Researcher: The target is a DUF3427 domain-containing protein from Micrococcaceae.

Target sequence: MVNGVVPFDPTNTTALLVTLEKSEKHFSPATMYKDYAISTDEFAWDSQSATTPESPTGQLFQHHEERGRRIVLFARQHRENALGPEPYMCLGTVKYISHEGSKPMHIRWSLDRPMPASMFQIAKIAS

Starting binder: RRLRVFEFRGRSFRSVPSELLSEFLEEAIEKHEKSKGKKRVRFLIEDRTRKAGNGKVRILTLRLIEEDDKGEVTEQRVVSVLEKDDEIRIYEDD

Backbone model:
């Protein structure tokens, strides 16, 4: 079972697996719109609910770049479709910008390469 | 297309899928970086449990998909992990 944060210690890498449109069956209303694109190269993301800024994981997110830790974003629109689970798209490496809060941390990531425009249209919050 | 069979004994299903997941994600990252964003790289995880007689069979399928800029699949790698009783079998389809 994939839990959204997948560390690969041998290559000093962490993958973030994100489902953009959450169903009420699998997520509470409080978490439905926590992961979204701010622009083609900036992404808002919530950590797991147990993560604090002081925790080892929270510290790794904040300081990943100086520690040589590569963070990579994968995103999909839906958890599943009529054919089964939906594939994730690799959006490439991201870099920590800032965070707010704790349990979970509300983190902003910068994408090293802009996401495709079609993915941005899916990932942005309708205003 | 080639089917390869690997059999693991004495390892938990949790450990084997985690190692394979890491390998697939690392491969996806590498392909994305080498293409400099010109190819789309997708990754599918499918985890199913089915009844088979008096027991159950767990099937985990990992699929790595490369697509050109038109959305046509140019390459894919598929591995299925099948667990029944205390045996784990891994199938890879090229």
């Amino acid at each position: 079972m994939v839990n959204g944060v997948v560390p690969f210690d041998p290559t000093n890498t962490t993958a973030l697996l994100v489902t953009l449109e959450k169903s009420e069956k699998h997520f509470s209303p409080a978490t439905m719109y926590k992961d979204y694109a701010i622009s083609t190269d900036e992404f808002a993301w919530d950590s797991q609910s147990a993560t604090t800024p002081e925790s080892p994981t929270g510290q790794l997110f904040q300081h990943h770049e100086e520690r040589g830790r590569r963070i990579v974003l994968f995103a999909r629109q839906h958890r599943e479709n009529a054919l089964g689970p939906e594939p994730y798209m690799c959006l490439g490496t991201v870099k920590y910008i800032s965070h707010e809060g704790s349990k979970p941390m509300h983190i902003r990531w910068s994408l090293d390469r802009p996401m495709p425009a079609s993915m941005f249209q899916i990932a942005k919050i309708a205003s | 297309r080639r089917l390869r069979v690997f059999e693991f004994r004495g390892r938990s299903f949790r450990s084997v899928p985690s190692e394979l997941l890491s390998e697939f994600l690392e491969e996806a990252i590498e392909k994305h970086e080498k293409s400099k964003g010109k190819k789309r790289v997708r990754f599918l995880i499918e985890d199913r449990t089915r009844k088979a007689g008096n027991g159950k069979v767990r099937i985990l399928t990992l699929r790595l998909i490369e697509e050109d800029d038109k959305g046509e699949v140019t390459e894919q790698r598929v591995v299925s992990v099948l667990e029944k009783d205390d045996e784990i079998r891994i199938y890879e389809d090229d």

Modeller: All structures and outcomes here are computed, with each effect judged by comparing predicted interfaces rather than by measurement.

Researcher: Would a mutant with Ser22Asp, Glu26Ile and Ile45Asn be preferred over our template, the starting binder?

Modeller: No, it is predicted to bind far worse, with no reliable pose. In the template's first helix, Ser22 rests on the target's Phe8, while Glu26 hydrogen-bonds to target Thr11 and forms a salt bridge with Arg70. Isoleucine can make neither bond, though the other mutations may also contribute. The template stays until a mutant improves on it.

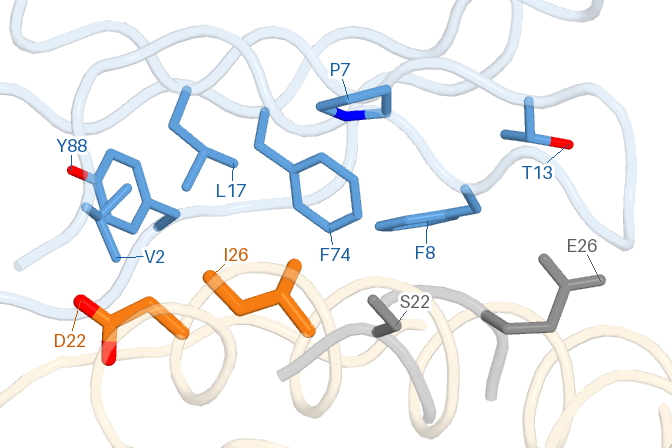
Glu26Ile and Ser22Asp laid onto the template's pose near target Phe8 and Thr13, with old side chains gray, new ones orange and target residues blue. Each close-up shows one of several predicted models, with close polar atoms joined by dashes; some don't hold up in repeat predictions, and the text doesn't count them.

Researcher: Do Ser18Gln and Glu23Lys make a better or a worse binder?

Modeller: Neither; predicted binding stays comparable. Both helix positions start without steady contacts, and Gln18 only grazes the target's Val6, which probably explains their tolerance.

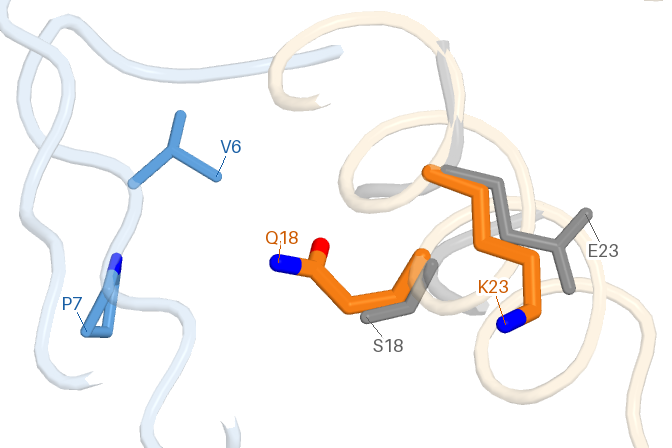
Ser18Gln and Glu23Lys with target Val6 and Pro7.

Researcher: Do Glu33Asp, Arg42Glu and Phe43Tyr cost us anything?

Modeller: Yes, much predicted binding is lost. Asp33 gains a salt bridge to the target's Arg113, but in the binder's second strand, position 42 loses target Met89. Tyr43 keeps the backbone hydrogen bond to target Tyr88 and now presses on Phe74, which the binder's Ile29 stops touching. The added hydroxyl may crowd the helix.

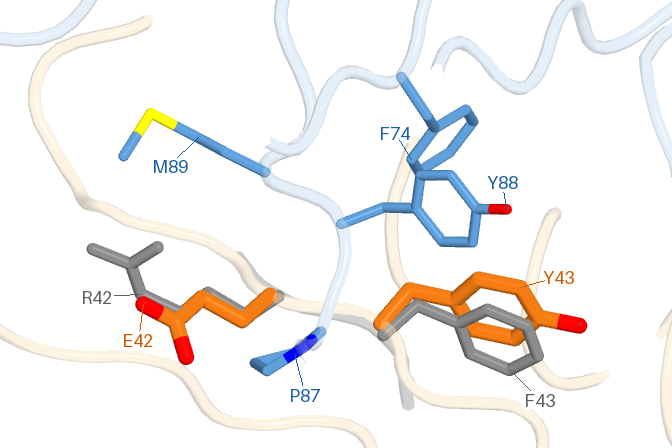
Arg42Glu and Phe43Tyr with target Phe74, Pro87, Tyr88 and Met89.

Researcher: Is binding worse or better with His32Ser, Lys36Val and Glu46Leu?

Modeller: Far worse in the model, which cannot place the binder confidently. His32 in the helix had covered target Cys90 and Gly92, loop residue Lys36 lay against target Arg113, and strand residue Glu46 against target Pro85. Serine and valine may be too short, but I can't separate their effects from the leucine's.

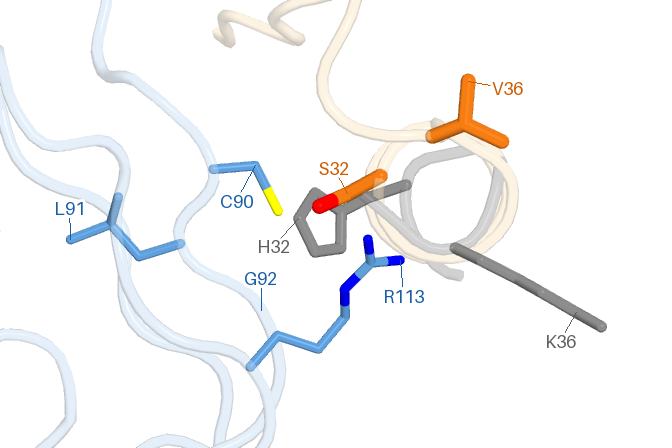
His32Ser and Lys36Val with target Cys90, Gly92 and Arg113.

Researcher: Rate Gly37Phe, Arg40Thr and Phe43Trp: helps, hurts or neutral?

Modeller: The combination hurts predicted binding. Phe37 in the loop settles against the target's Arg113, Thr40 retains target Met89, and Trp43 reaches target Leu17 and Phe74. Yet the binder's Ile29 again loses Phe74, suggesting that a larger ring at 43 competes with the helix despite the added contacts.

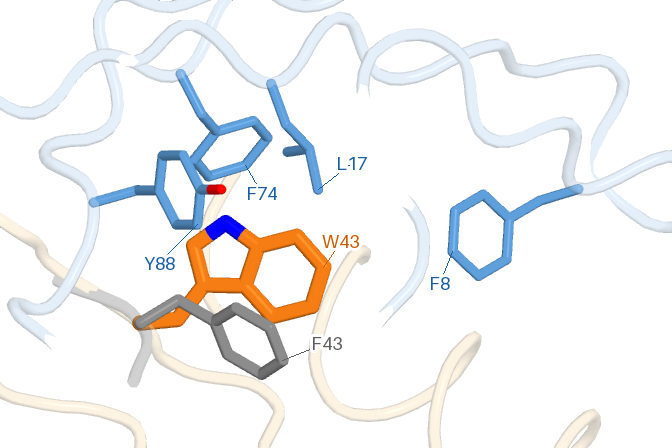
Phe43Trp with target Phe8, Leu17, Phe74 and Tyr88.

Researcher: Would Glu33Leu, Val41Tyr and Arg58Leu be preferred over the template?

Modeller: No, the prediction is far worse and the pose uncertain. Val41 makes a backbone hydrogen bond with the target's Cys90, and a bulky tyrosine could disturb that strand pairing. Glu33 only brushed the target and Arg58, in the third strand, had no steady contact, but neither mutation is cleared.

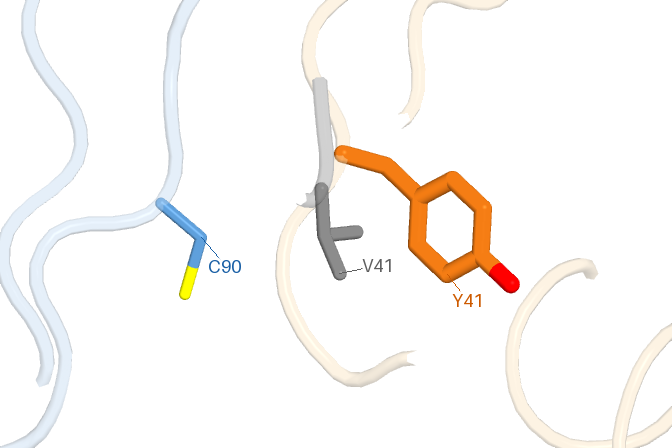
Val41Tyr laid onto the template's pose beside target Cys90.

Researcher: What kind of binder do Lys36Gln and Leu44Met give?

Modeller: A comparable one, by prediction. Gln36 trades packing against target Arg113 for a hydrogen bond involving the backbone. Met44, in the strand, loses target Glu86 but keeps Pro85 and Pro87, whose rings apparently accept either nonpolar side chain.

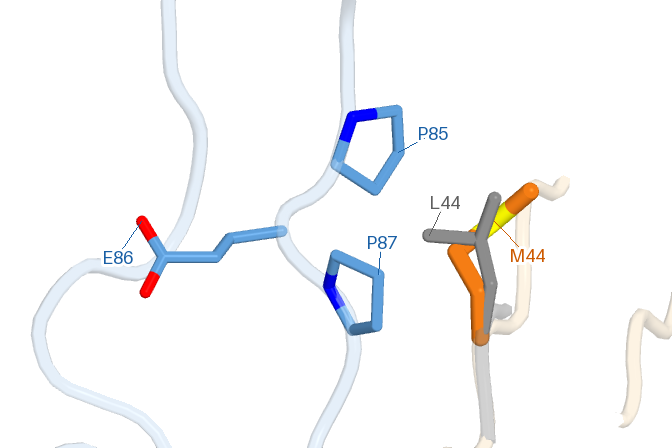
Leu44Met with target Pro85, Glu86 and Pro87.

Researcher: Is there a cost to Leu25Asn with Glu26Asp?

Modeller: Yes, a large predicted loss, leaving no dependable pose. Leu25 sits on a hydrophobic patch formed by the target's Val6, Phe8 and Phe74, a poor setting for a polar amide. Asp26 keeps its charge but may fall short of target Thr11 and Arg70.

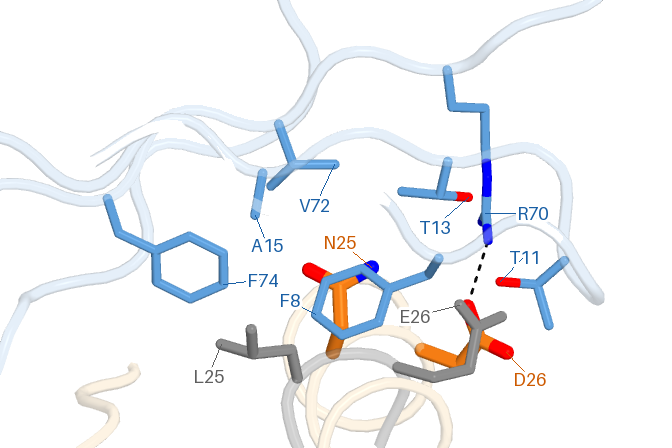
Leu25Asn and Glu26Asp with target Phe8, Thr11, Arg70 and Phe74.

Researcher: Worse or better with Leu25Lys, Glu46Leu and Arg58Lys?

Modeller: Much worse as modelled, with no settled placement. Lysine would bring a charge into the patch Leu25 filled, a likely penalty. Glu46Leu, beside target Pro85, also appeared in an earlier losing mutant and remains suspect.

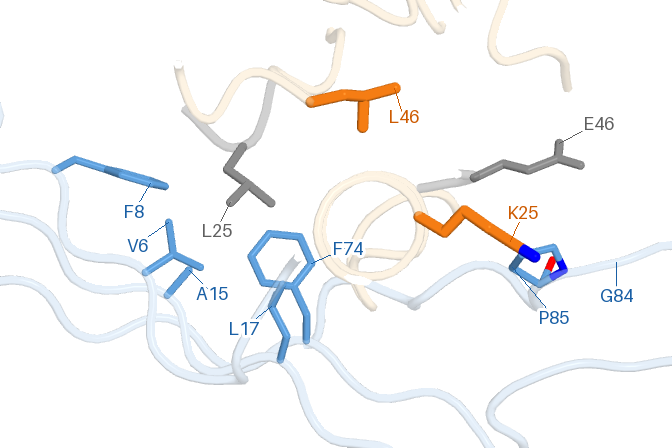
Leu25Lys and Glu46Leu laid onto the template's pose near target Phe8, Phe74 and Pro85.

Researcher: How do you rate His32Phe with Lys36Leu?

Modeller: Neutral in the prediction. Phe32 keeps histidine's contacts with target Cys90 and Gly92 and adds Leu91 and Arg113, while Leu36 makes a backbone hydrogen bond to Arg113. Another ring seems to fit at 32, and lysine's charge at 36 looks dispensable.

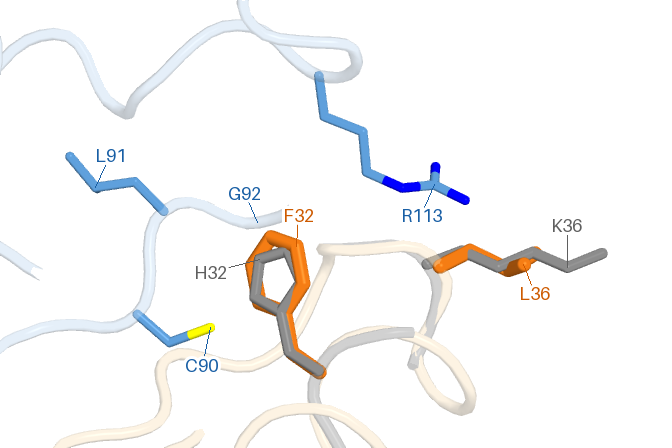
His32Phe and Lys36Leu with target Cys90, Leu91, Gly92 and Arg113.

Researcher: Would Arg42Glu with Ile45Tyr engage the target better than the template?

Modeller: No; neither is predicted to bind better. Glu42 lies on target Pro87 and Met89 as arginine did, and Tyr45 touches target Met1, where isoleucine made only glancing contacts. Charge reversal at 42 is tolerated here, which shifts suspicion for the earlier loss toward Glu33Asp or Phe43Tyr.

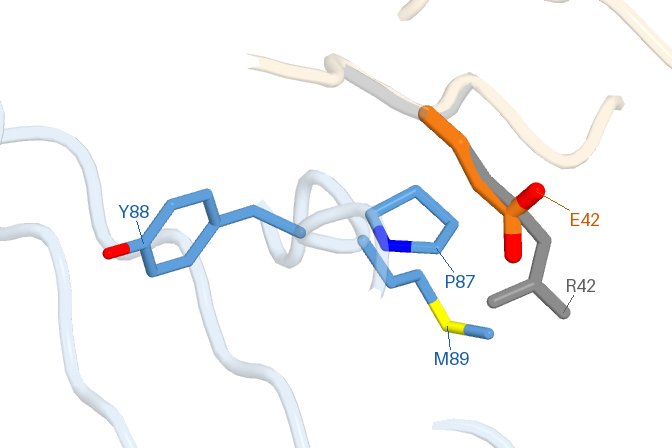
Arg42Glu with target Pro87, Tyr88 and Met89.

Researcher: Do Leu25Ala and Phe43Ser improve the binder or weaken it?

Modeller: They sharply weaken predicted binding, and the pose becomes unreliable. Alanine covers little of Leu25's patch, and serine replaces the ring on the strand paired with target Tyr88. Together they probably remove too much hydrophobic surface.

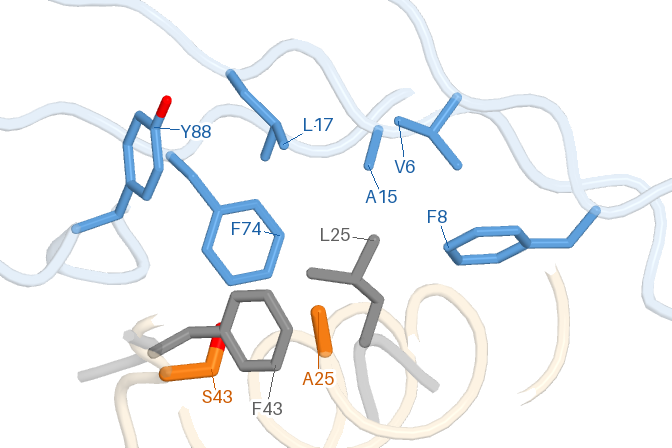
Leu25Ala and Phe43Ser laid onto the template's pose near target Phe8, Phe74 and Tyr88.

Researcher: Do we give anything up with Arg40Tyr and Arg42Trp?

Modeller: Yes, a great deal of predicted binding, along with any clear pose. Both arginines lie against the target's Met89, and Arg42 also against Pro87. Rigid aromatics may fit this surface less easily than flexible chains do.

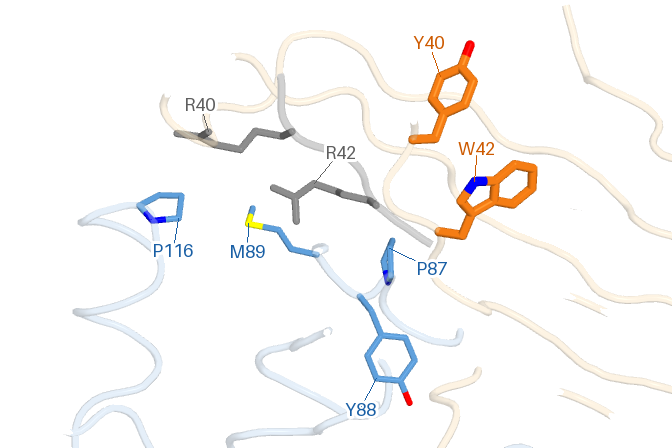
Arg42Trp and Arg40Tyr laid onto the template's pose near target Pro87 and Met89.

Researcher: Is binding worse or better with Leu25Glu and Arg58Val?

Modeller: The model finds it far worse and settles on no pose. Burying a carboxylate against target Val6, Phe8 and Phe74 should be costly. Still, every mutant altering Arg58 also fares badly, so a role in the binder's own fold is possible.

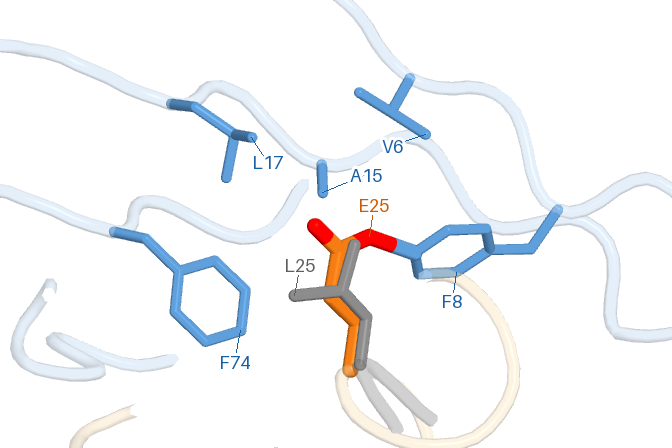
Leu25Glu with target Val6, Phe8 and Phe74.

Researcher: Rate Leu21Lys, Arg42Leu and Ile45Val.

Modeller: They hurt badly in the prediction, leaving placement uncertain. Leu21 in the helix just brushes target Val6, so lysine would put a charge near the hydrophobic patch. Leu42 may cover target Pro87 and Met89 less well, and Val45 trims a marginal contact. No single cause stands out.

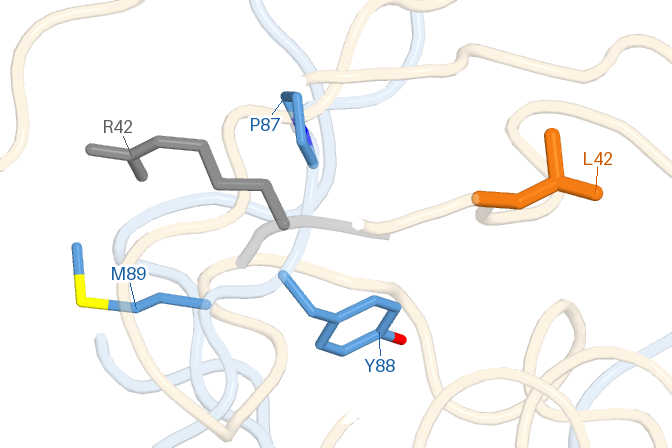
Arg42Leu laid onto the template's pose near target Pro87, Tyr88 and Met89.

Researcher: Would a mutant carrying Arg40Met, Arg42Val and Phe43Met be preferred?

Modeller: No, the template is expected to bind far better, and this mutant lacks a trustworthy pose. All three sit in the strand running along target Pro87 to Cys90. Position 42 again loses its long polar chain, which may matter, though both methionines could contribute.

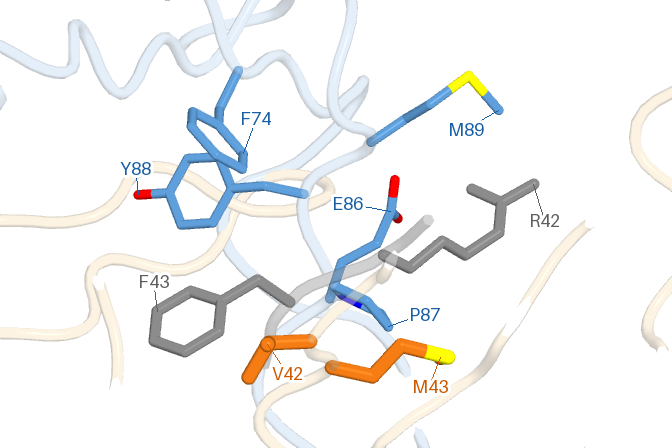
Arg42Val and Phe43Met laid onto the template's pose near target Phe74, Tyr88 and Met89.

Researcher: Do Leu21Ile and Glu46Asn make a better or a worse binder?

Modeller: A better one, by prediction, and it becomes the template. Ile21 gives up the faint touch on target Val6, and Asn46 rests on target Pro85 as glutamate did. Removing a negative charge near the target's Glu86 might help, but the contacts don't explain the gain.

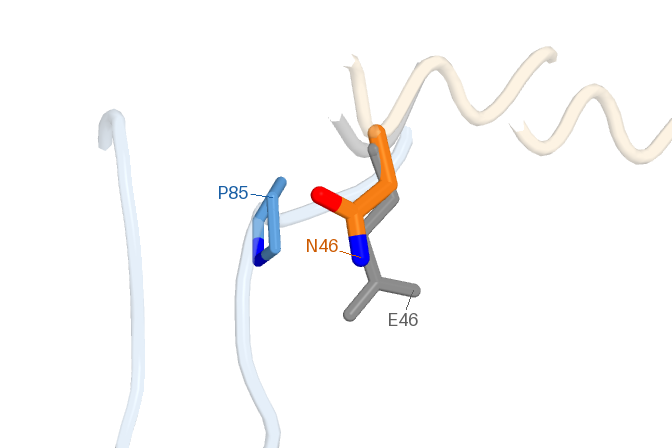
Glu46Asn beside target Pro85.

Researcher: On that template, do Glu23Lys, Phe43Val and Asn54Arg cost anything?

Modeller: No, predicted binding improves, so all three are carried forward. Helix position 23 and loop position 54 have no steady target contact before or after. Val43 keeps the backbone bond to target Tyr88, and the binder's Arg42 now packs against that tyrosine too. Valine favors strands and may allow a closer fit, though its effect isn't isolated.

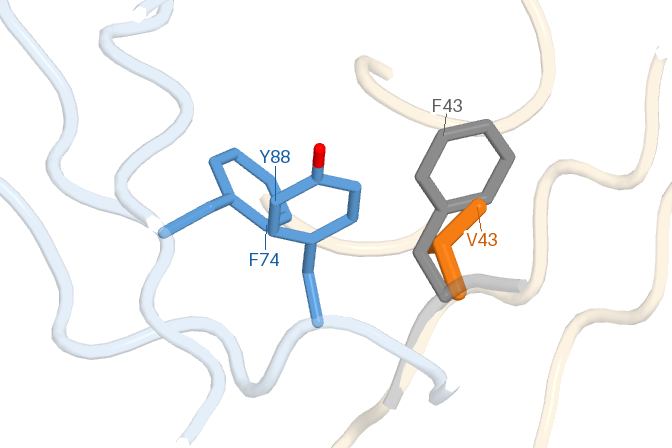
Phe43Val with target Phe74 and Tyr88.

Researcher: Is binding worse or better with Ser18Gln, Ile29Leu and Glu30Asp?

Modeller: Neither; it is predicted to hold, so the template stays. Leu29 keeps target Val72 but exchanges Phe74 for Gly92 and Thr93. The binder's Leu25 loses target Phe8, while Arg40 and Ile45 pick up target Met89 and Tyr88, perhaps compensating. Gln18 skims target Val6, and position 30 still makes no steady contact.

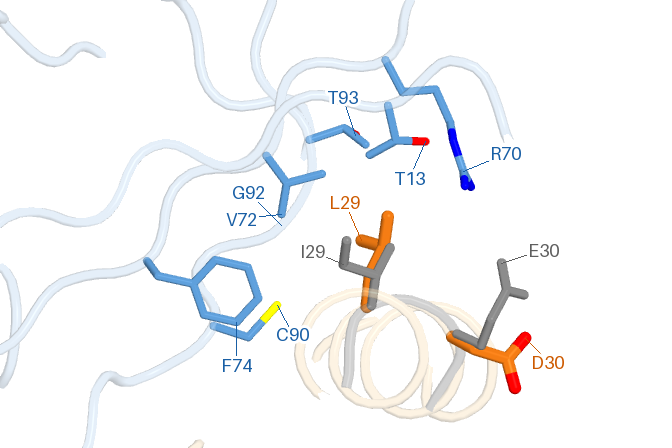
Ile29Leu and Glu30Asp with target Val72, Phe74, Gly92 and Thr93.

Researcher: Which design is best overall?

Modeller: The one carrying Leu21Ile, Glu23Lys, Phe43Val, Glu46Asn and Asn54Arg. It has a confidently modelled interface and better predicted binding than the start.

Final sequence: RRLRVFEFRGRSFRSVPSELISKFLEEAIEKHEKSKGKKRVRVLINDRTRKAGRGKVRILTLRLIEEDDKGEVTEQRVVSVLEKDDEIRIYEDD

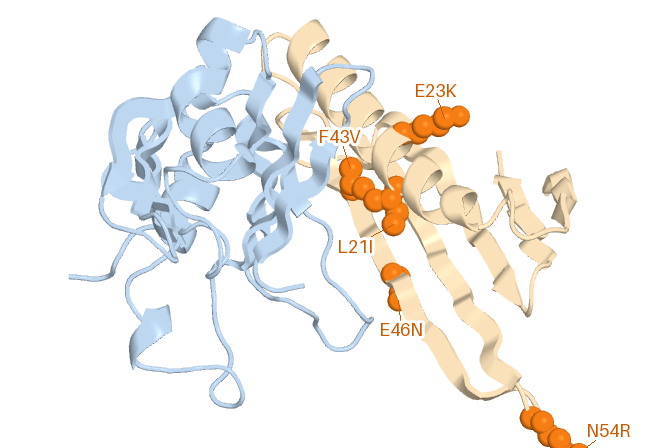
The final complex, with the target pale blue, the binder pale orange and the mutated side chains as orange spheres.

Researcher: What does this target want from a binder?

Modeller: The predictions favor a helix and a strand working together. On the helix, they favor leucine at 25 against the target's Val6, Phe8, Leu17 and Phe74, an aliphatic residue at 29 against target Val72, and a ring at 32 over target Cys90. Glu26 hydrogen-bonds to target Thr11, and in the final design Glu33 supplies the salt bridge to target Arg70.

On the strand, they favor valines at 41 and 43, whose backbones pair with target Cys90 and Tyr88. Arginine or glutamate suits 42, leucine or methionine suits 44 against the target's prolines, and the best design has asparagine at 46.

They disfavor polar or tiny residues at 25, larger rings at 43, aromatics at 41, hydrophobic replacements at 42 and leucine at 46. Each warning rests on combined mutations, so the blame on any one position is an inference.